# Nanobody substitutions against a Methylocaldum marinum conserved domain protein

The target was a conserved domain protein from Methylocaldum marinum, or possibly one domain of it. Its binding site was mostly helical, mixing hydrophobic and charged side chains beside a short loop.

Target sequence: MIVFFAVFLLAGCSSKEKTTLKEALLAKFKDDSDLKDYKLDPETIADCVVSEIGNALPGFAGDPRRDQYFEAYTRFVNAKSPADAEKAVADYQHLFGSIKEARHAALSVTDHVMTCMGKGVAMAGDDKAEGN

Starting nanobody: QVQLQESGGGLVQAGGSLRLSCAASGIAISIGQVAWYRQTPGKQRERIAIISRTGVTLYVDSVKGRFTISRDDAKNTMYLQMNSLIPEDTAVYYCNLRRFEGLIEEEFWGRGTQVTVSS

The two are predicted to dock like this:
Amino acid sequence: MIVFFAVFLLAGCSSKEKTTLKEALLAKFKDDSDLKDYKLDPETIADCVVSEIGNALPGFAGDPRRDQYFEAYTRFVNAKSPADAEKAVADYQHLFGSIKEARHAALSVTDHVMTCMGKGVAMAGDDKAEGN
Amino acid sequence: QVQLQESGGGLVQAGGSLRLSCAASGIAISIGQVAWYRQTPGKQRERIAIISRTGVTLYVDSVKGRFTISRDDAKNTMYLQMNSLIPEDTAVYYCNLRRFEGLIEEEFWGRGTQVTVSS
């Protein structure tokens, strides 16, 4: 019985909301033509984007609002239309402090994607075989 | 209302340089990613350079080291500096703006400018 308790504690170390965000990003990325064109691994990019979002959040790692932020970003990622995206922005405006700041957060998703793609290309596409 | 207008194309000898400009009106380029595409007859339009809102750049291998994309958000204009041109660079060049909300994108295109590189 003690072994199950220890396993249960390890399973509780990651945020469900953070994991849900990664899965939403991965679903969008695995058929993405930009990632294919640059030969970038969708899971690696999704992990990077979640990390970039987490690093941009206000407060520290223990902030009780971090899960709500990951939930909001998941809504931004999963939006199916401009109207749906604006509804997600409006639904989370209180979390970001204003509708303007919530909209800026929604706009920032692709900034993080581009940051992560740039990092991935620099690491993977370093074909500097000078000898040709 | 939204217009992207390319300029700076033309005829140039191999080894030469051109600077393309794309002025936007009716929309601020600061809201999105900007890119240059090119197309030769009978082929698909190819994105050759992109620059993000935060200045991250990506290039296809065929133009790396020769072409430089840039943006001036205050002038609402994007640029492509094209150096060491070769005849294979002959194409119609298009500027492109993509705005995002989450991952929802809206895309705007210029009308294109011809670049012809003679040997």

All structures and binding effects described here were computed, not measured. Numbering is sequential along each chain and follows no antibody scheme.

## Design 1: S52L/E101R

Binder Ser52 in CDR2 rested on target Met114, while Glu101 in CDR3 lay against target Ala85 and Glu86. Against the starting nanobody, S52L/E101R likely lost heavily on binding. No reliable bound arrangement emerged, so contacts could not explain the loss.

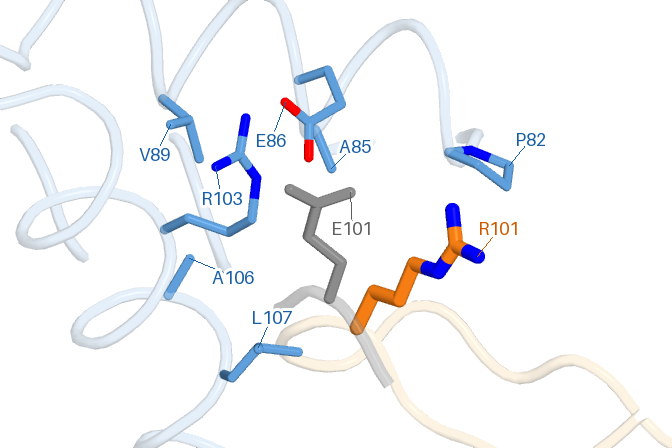
E101R near target Ala85 and Glu86, with the old side chain gray, the new one orange and target residues blue. Here and below, any dashes link polar atoms that lie close in one sampled model; the text follows the consensus of the predictions, so the two can differ.

## Design 2: Q33L/R53Y

Binder Gln33 in CDR1 touched target Met114, and Arg53 in CDR2 formed a salt bridge with target Asp111. Carrying Q33L/R53Y, the modelled complex appeared far less stable than the start. The binder's placement was uncertain. Removing the charge pair may have hurt, but neither substitution was tried alone.

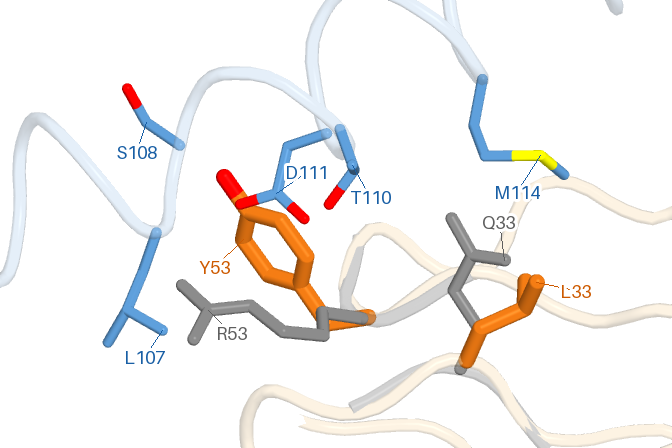
R53Y and Q33L laid onto the earlier pose, near target Asp111 and Met114.

## Design 3: G102W/I104Y

In CDR3, Gly102 shared a backbone hydrogen bond with target Ala106, and Ile104 lay along the target loop from Ala79 to Pro82. The predicted effect on affinity was strongly detrimental. The binder shifted: Trp102 met target Ala85, Val89 and Arg103, while Tyr104 kept only target Ser81 and Pro82. The two rings were probably too bulky together for the original fit.

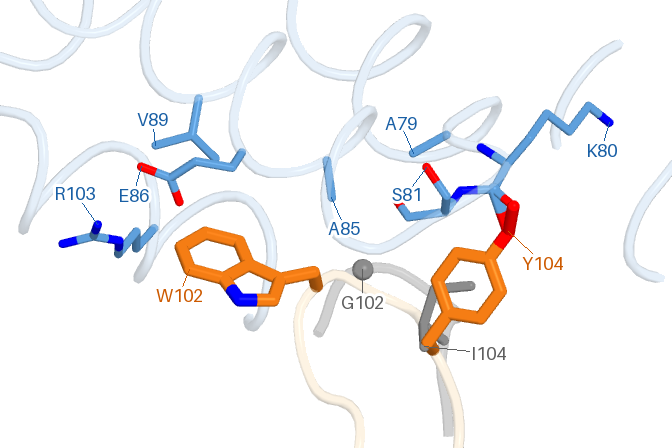
G102W and I104Y near target Ser81 and Val89, with the old binder laid onto the new pose.

## Design 4: I104V/E106T

Binder Ile104 contacted that same loop, whereas Glu106, also in CDR3, had no steady partner. With I104V/E106T, predicted affinity rose, and this became the working design. Val104 preserved the loop contacts, and Thr106 grazed target Pro82. A smaller side chain or the removal of a charge may have helped, but the contacts gave no clear reason.

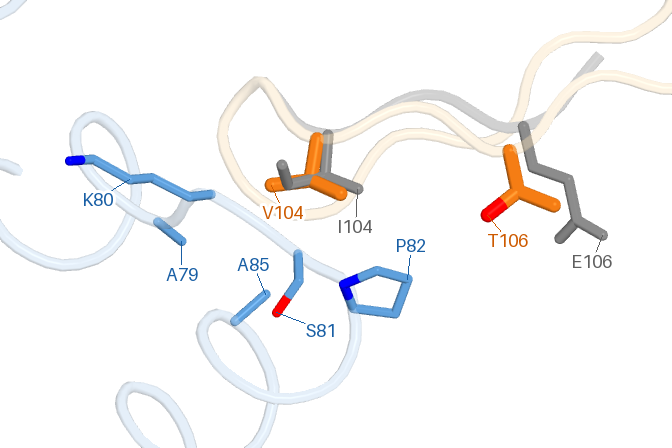
I104V and E106T beside target Ala79 through Pro82.

## Design 5: E101L

Binder Glu101 sat against target Ala85 and Glu86, bringing two negative charges close. According to the prediction, E101L made the binder better at holding the target, and it was kept. Leu101 contacted target Ala85, Glu86, Val89 and Ala106. Binder Arg99 gained a salt bridge to target Glu86, although Arg98 lost one to target Asp34. Leucine probably relieved repulsion while covering more nonpolar surface.

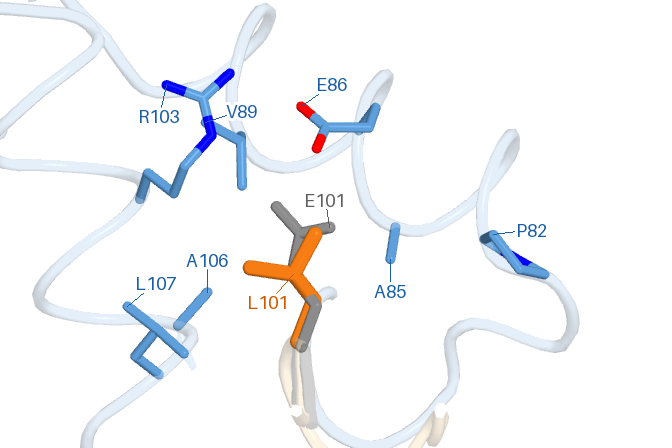
E101L among target Ala85, Glu86, Val89 and Ala106.

## Design 6: L58N

Leu58 in CDR2 nestled against target Tyr38, Met114, Met117 and Val121. Against the working design, L58N likely lost on binding by a wide margin. Asn58 only brushed those residues and target Gly118, suggesting that a polar amide was a poor match for this hydrophobic patch.

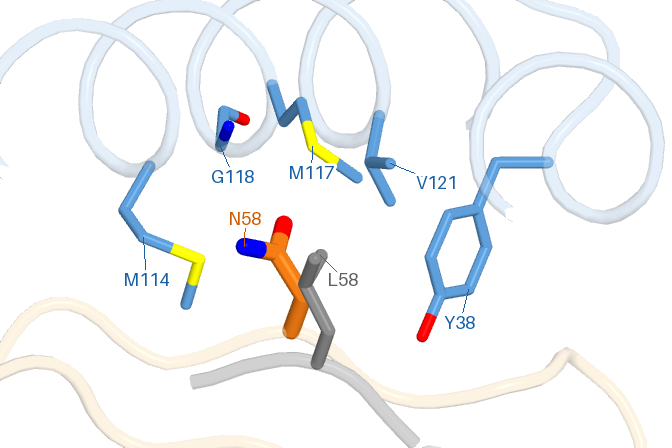
L58N facing target Tyr38, Met114, Met117 and Val121.

## Design 7: F100N/L103F

In CDR3, Phe100 touched target Thr110, and Leu103 touched target Lys28 and Val109. Carrying F100N/L103F, the computed complex appeared more stable than the working design, and both substitutions were adopted. Asn100 still met target Thr110. Phe103 retained leucine's partners and added target Leu25, Phe29, Val77, Thr110 and Val113, while binder Tyr59 gained a backbone hydrogen bond to target Tyr38. Fuller occupation of a hydrophobic pocket was a plausible reason, though the two substitutions were not separated.

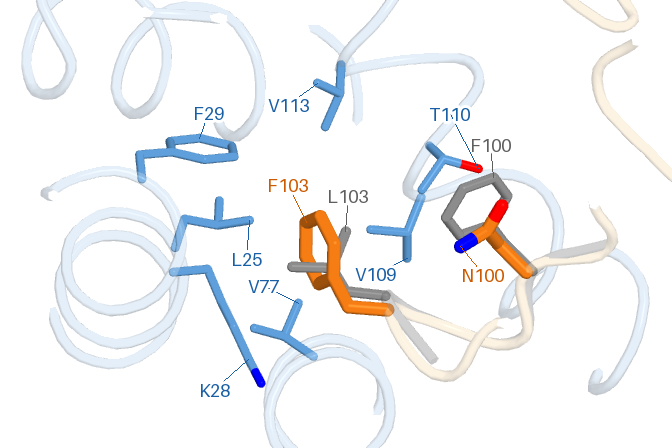
L103F and F100N near target Leu25, Phe29, Val77 and Thr110.

## Design 8: A28D/R99P

Ala28 in CDR1 made no lasting contact, while Arg99 in CDR3 paired with target Glu86 near target Arg103. The expected effect on affinity was severely detrimental. Neither new residue engaged the target, and binder Phe103 and Val104 lost some packing. Proline may have distorted CDR3, although a cost from Asp28 could not be excluded.

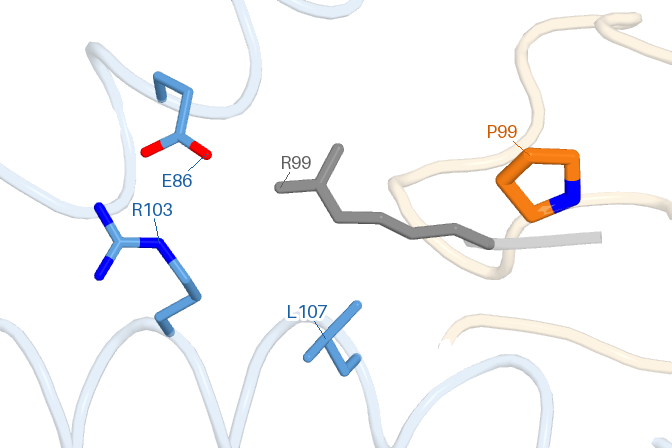
R99P near target Glu86, Arg103 and Leu107.

## Design 9: V104W

Binder Val104 lay against target Ala79 through Pro82, plus Ala85. With V104W, predicted affinity fell sharply. Trp104 stayed on the loop and hydrogen-bonded to the backbone of target Ala79, but lost Ala85. The contacts hardly explained so large a drop, though the ring may have been difficult to accommodate.

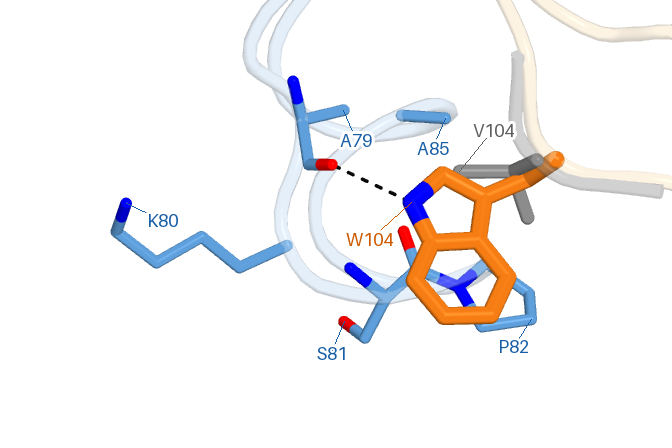
V104W beside target Ala79, Pro82 and Ala85.

## Design 10: V56T/R99Y

Val56 in CDR2 touched target Met114, and binder Arg99 bridged to target Glu86. The prediction left the binder about as good at holding the target, and the working design stayed unchanged. Thr56 contacted target Met114 and Thr115, and Tyr99 leaned on target Leu107. The salt bridge seemed either dispensable or offset by the new packing.

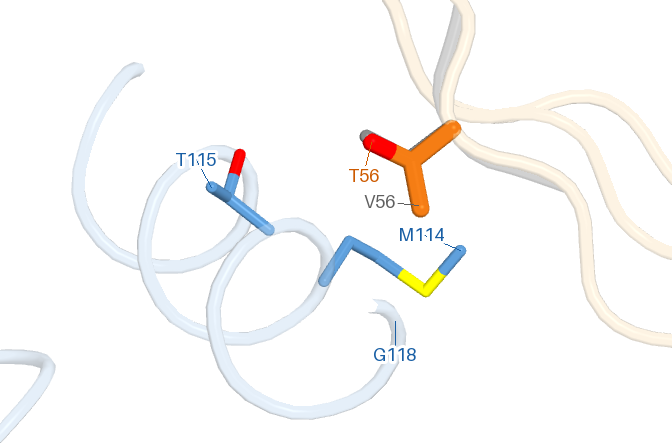
V56T near target Met114, Thr115 and Gly118.

## Design 11: F103Q

Binder Phe103 occupied the target pocket around Leu25, Phe29 and Val113. Against the working design, F103Q likely lost badly on binding. Gln103 turned toward target Ala79 and Lys80, forming hydrogen bonds with the Val77 and Ala79 backbone. These apparently could not replace the burial of an aromatic ring.

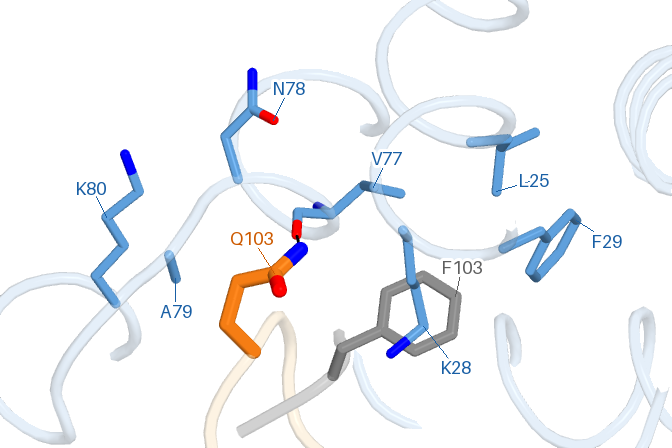
F103Q near target Phe29, Val77, Ala79 and Lys80.

## Design 12: G102N/F103L

Binder Gly102 bonded to the backbone of target Ala106, and neighbouring Phe103 filled the pocket. Carrying G102N/F103L, the modelled complex appeared much less stable than the working design. Asn102 pressed against target Phe76, Ala85 and Ala106 without that bond, and Leu103 reached only target Lys28 and Val109. Either change could have been responsible.

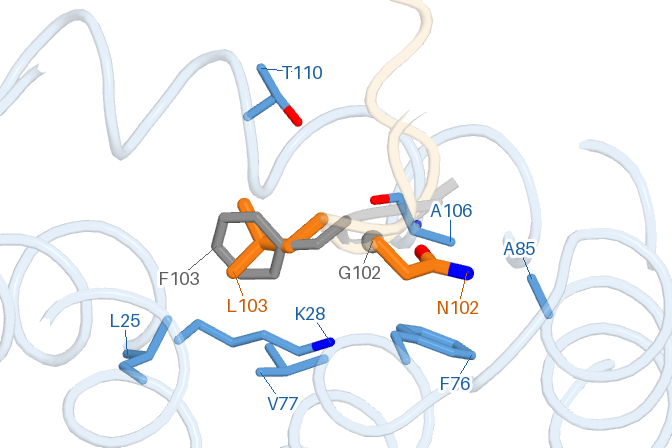
F103L and G102N near target Lys28, Phe76 and Ala106.

## Design 13: S52I

Binder Ser52 sat on target Met114. The computed effect of S52I on affinity was highly detrimental. Ile52 added contact with target Asp111, and binder Gln33 gained hydrogen bonds to target Thr110. However, binder Thr54 came off Asp111, and binder Val56 and Leu58 came off Met114. The larger side chain probably displaced its CDR2 neighbours.

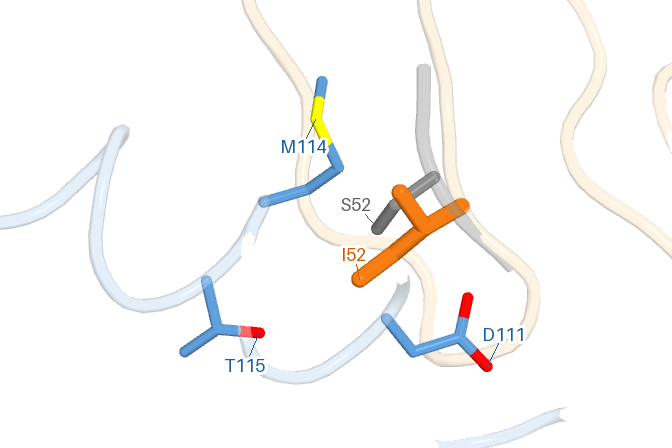
S52I beside target Asp111, Met114 and Thr115.

## Design 14: S52I/L101I

Binder Ser52 touched target Met114, and Leu101 by now contacted target Ala85, Glu86 and Leu107. With S52I/L101I, predicted affinity fell steeply. Ile52 again met target Asp111 and Met114 as its neighbours lost contact, and Ile101 kept only target Ala85. Since S52I was damaging alone, the share due to L101I was unclear.

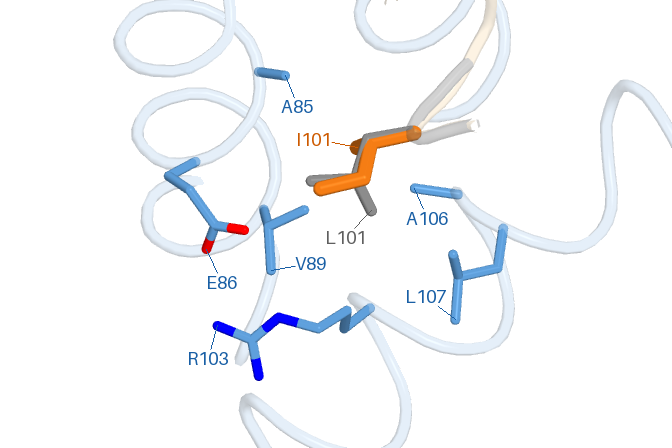
L101I near target Ala85, Glu86 and Leu107.

## Design 15: Q33I/F103I

Binder Gln33 skimmed target Thr110 and Met114, while Phe103 sat in its pocket. According to the prediction, Q33I/F103I made the binder far worse at holding the target. Ile33 settled onto Thr110 and Met114, but Ile103 retained only target Lys28, Val77 and Val109. An underfilled pocket was a likely cause, although Q33I may have contributed.

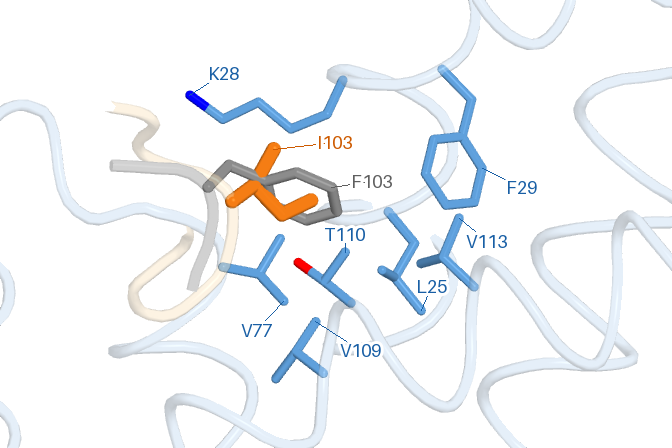
F103I among target Leu25, Lys28, Phe29, Val77 and Val109.

## The final design and what the target favored

Design 7 was the best overall, carrying F100N/E101L/L103F/V104 from I104V/E106T, all in CDR3. It was predicted to bind far better than the start.

Final sequence: QVQLQESGGGLVQAGGSLRLSCAASGIAISIGQVAWYRQTPGKQRERIAIISRTGVTLYVDSVKGRFTISRDDAKNTMYLQMNSLIPEDTAVYYCNLRRNLGFVETEFWGRGTQVTVSS

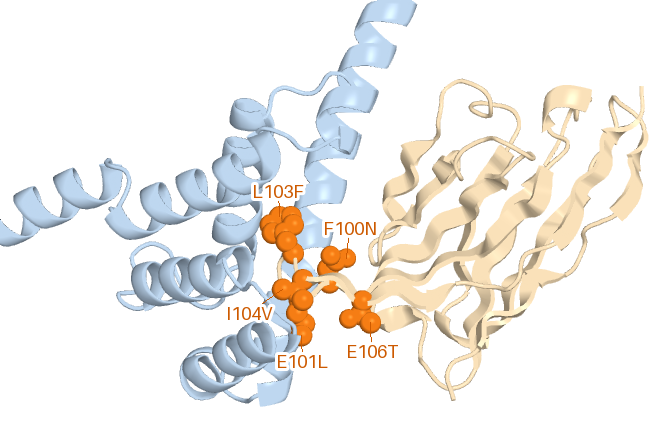
The final complex, with the target pale blue, the binder pale orange and side chains differing from the start as orange spheres.

In CDR3, the predictions favored phenylalanine at 103 for the pocket lined by target Leu25, Phe29, Val77 and Val113, and leucine over glutamate at 101, beside target Glu86. They also favored compact valine at 104 and designs retaining Gly102 with its backbone hydrogen bond.

In CDR2, they favored small serine at 52 and hydrophobic leucine at 58 around target Met114, with binder Arg53 still paired to target Asp111.

They argued against bulk at binder positions 52 and 104, polar amides at 58 and 103 and, less certainly, proline at 99. New hydrogen bonds did not rescue predicted binding where hydrophobic packing was lost.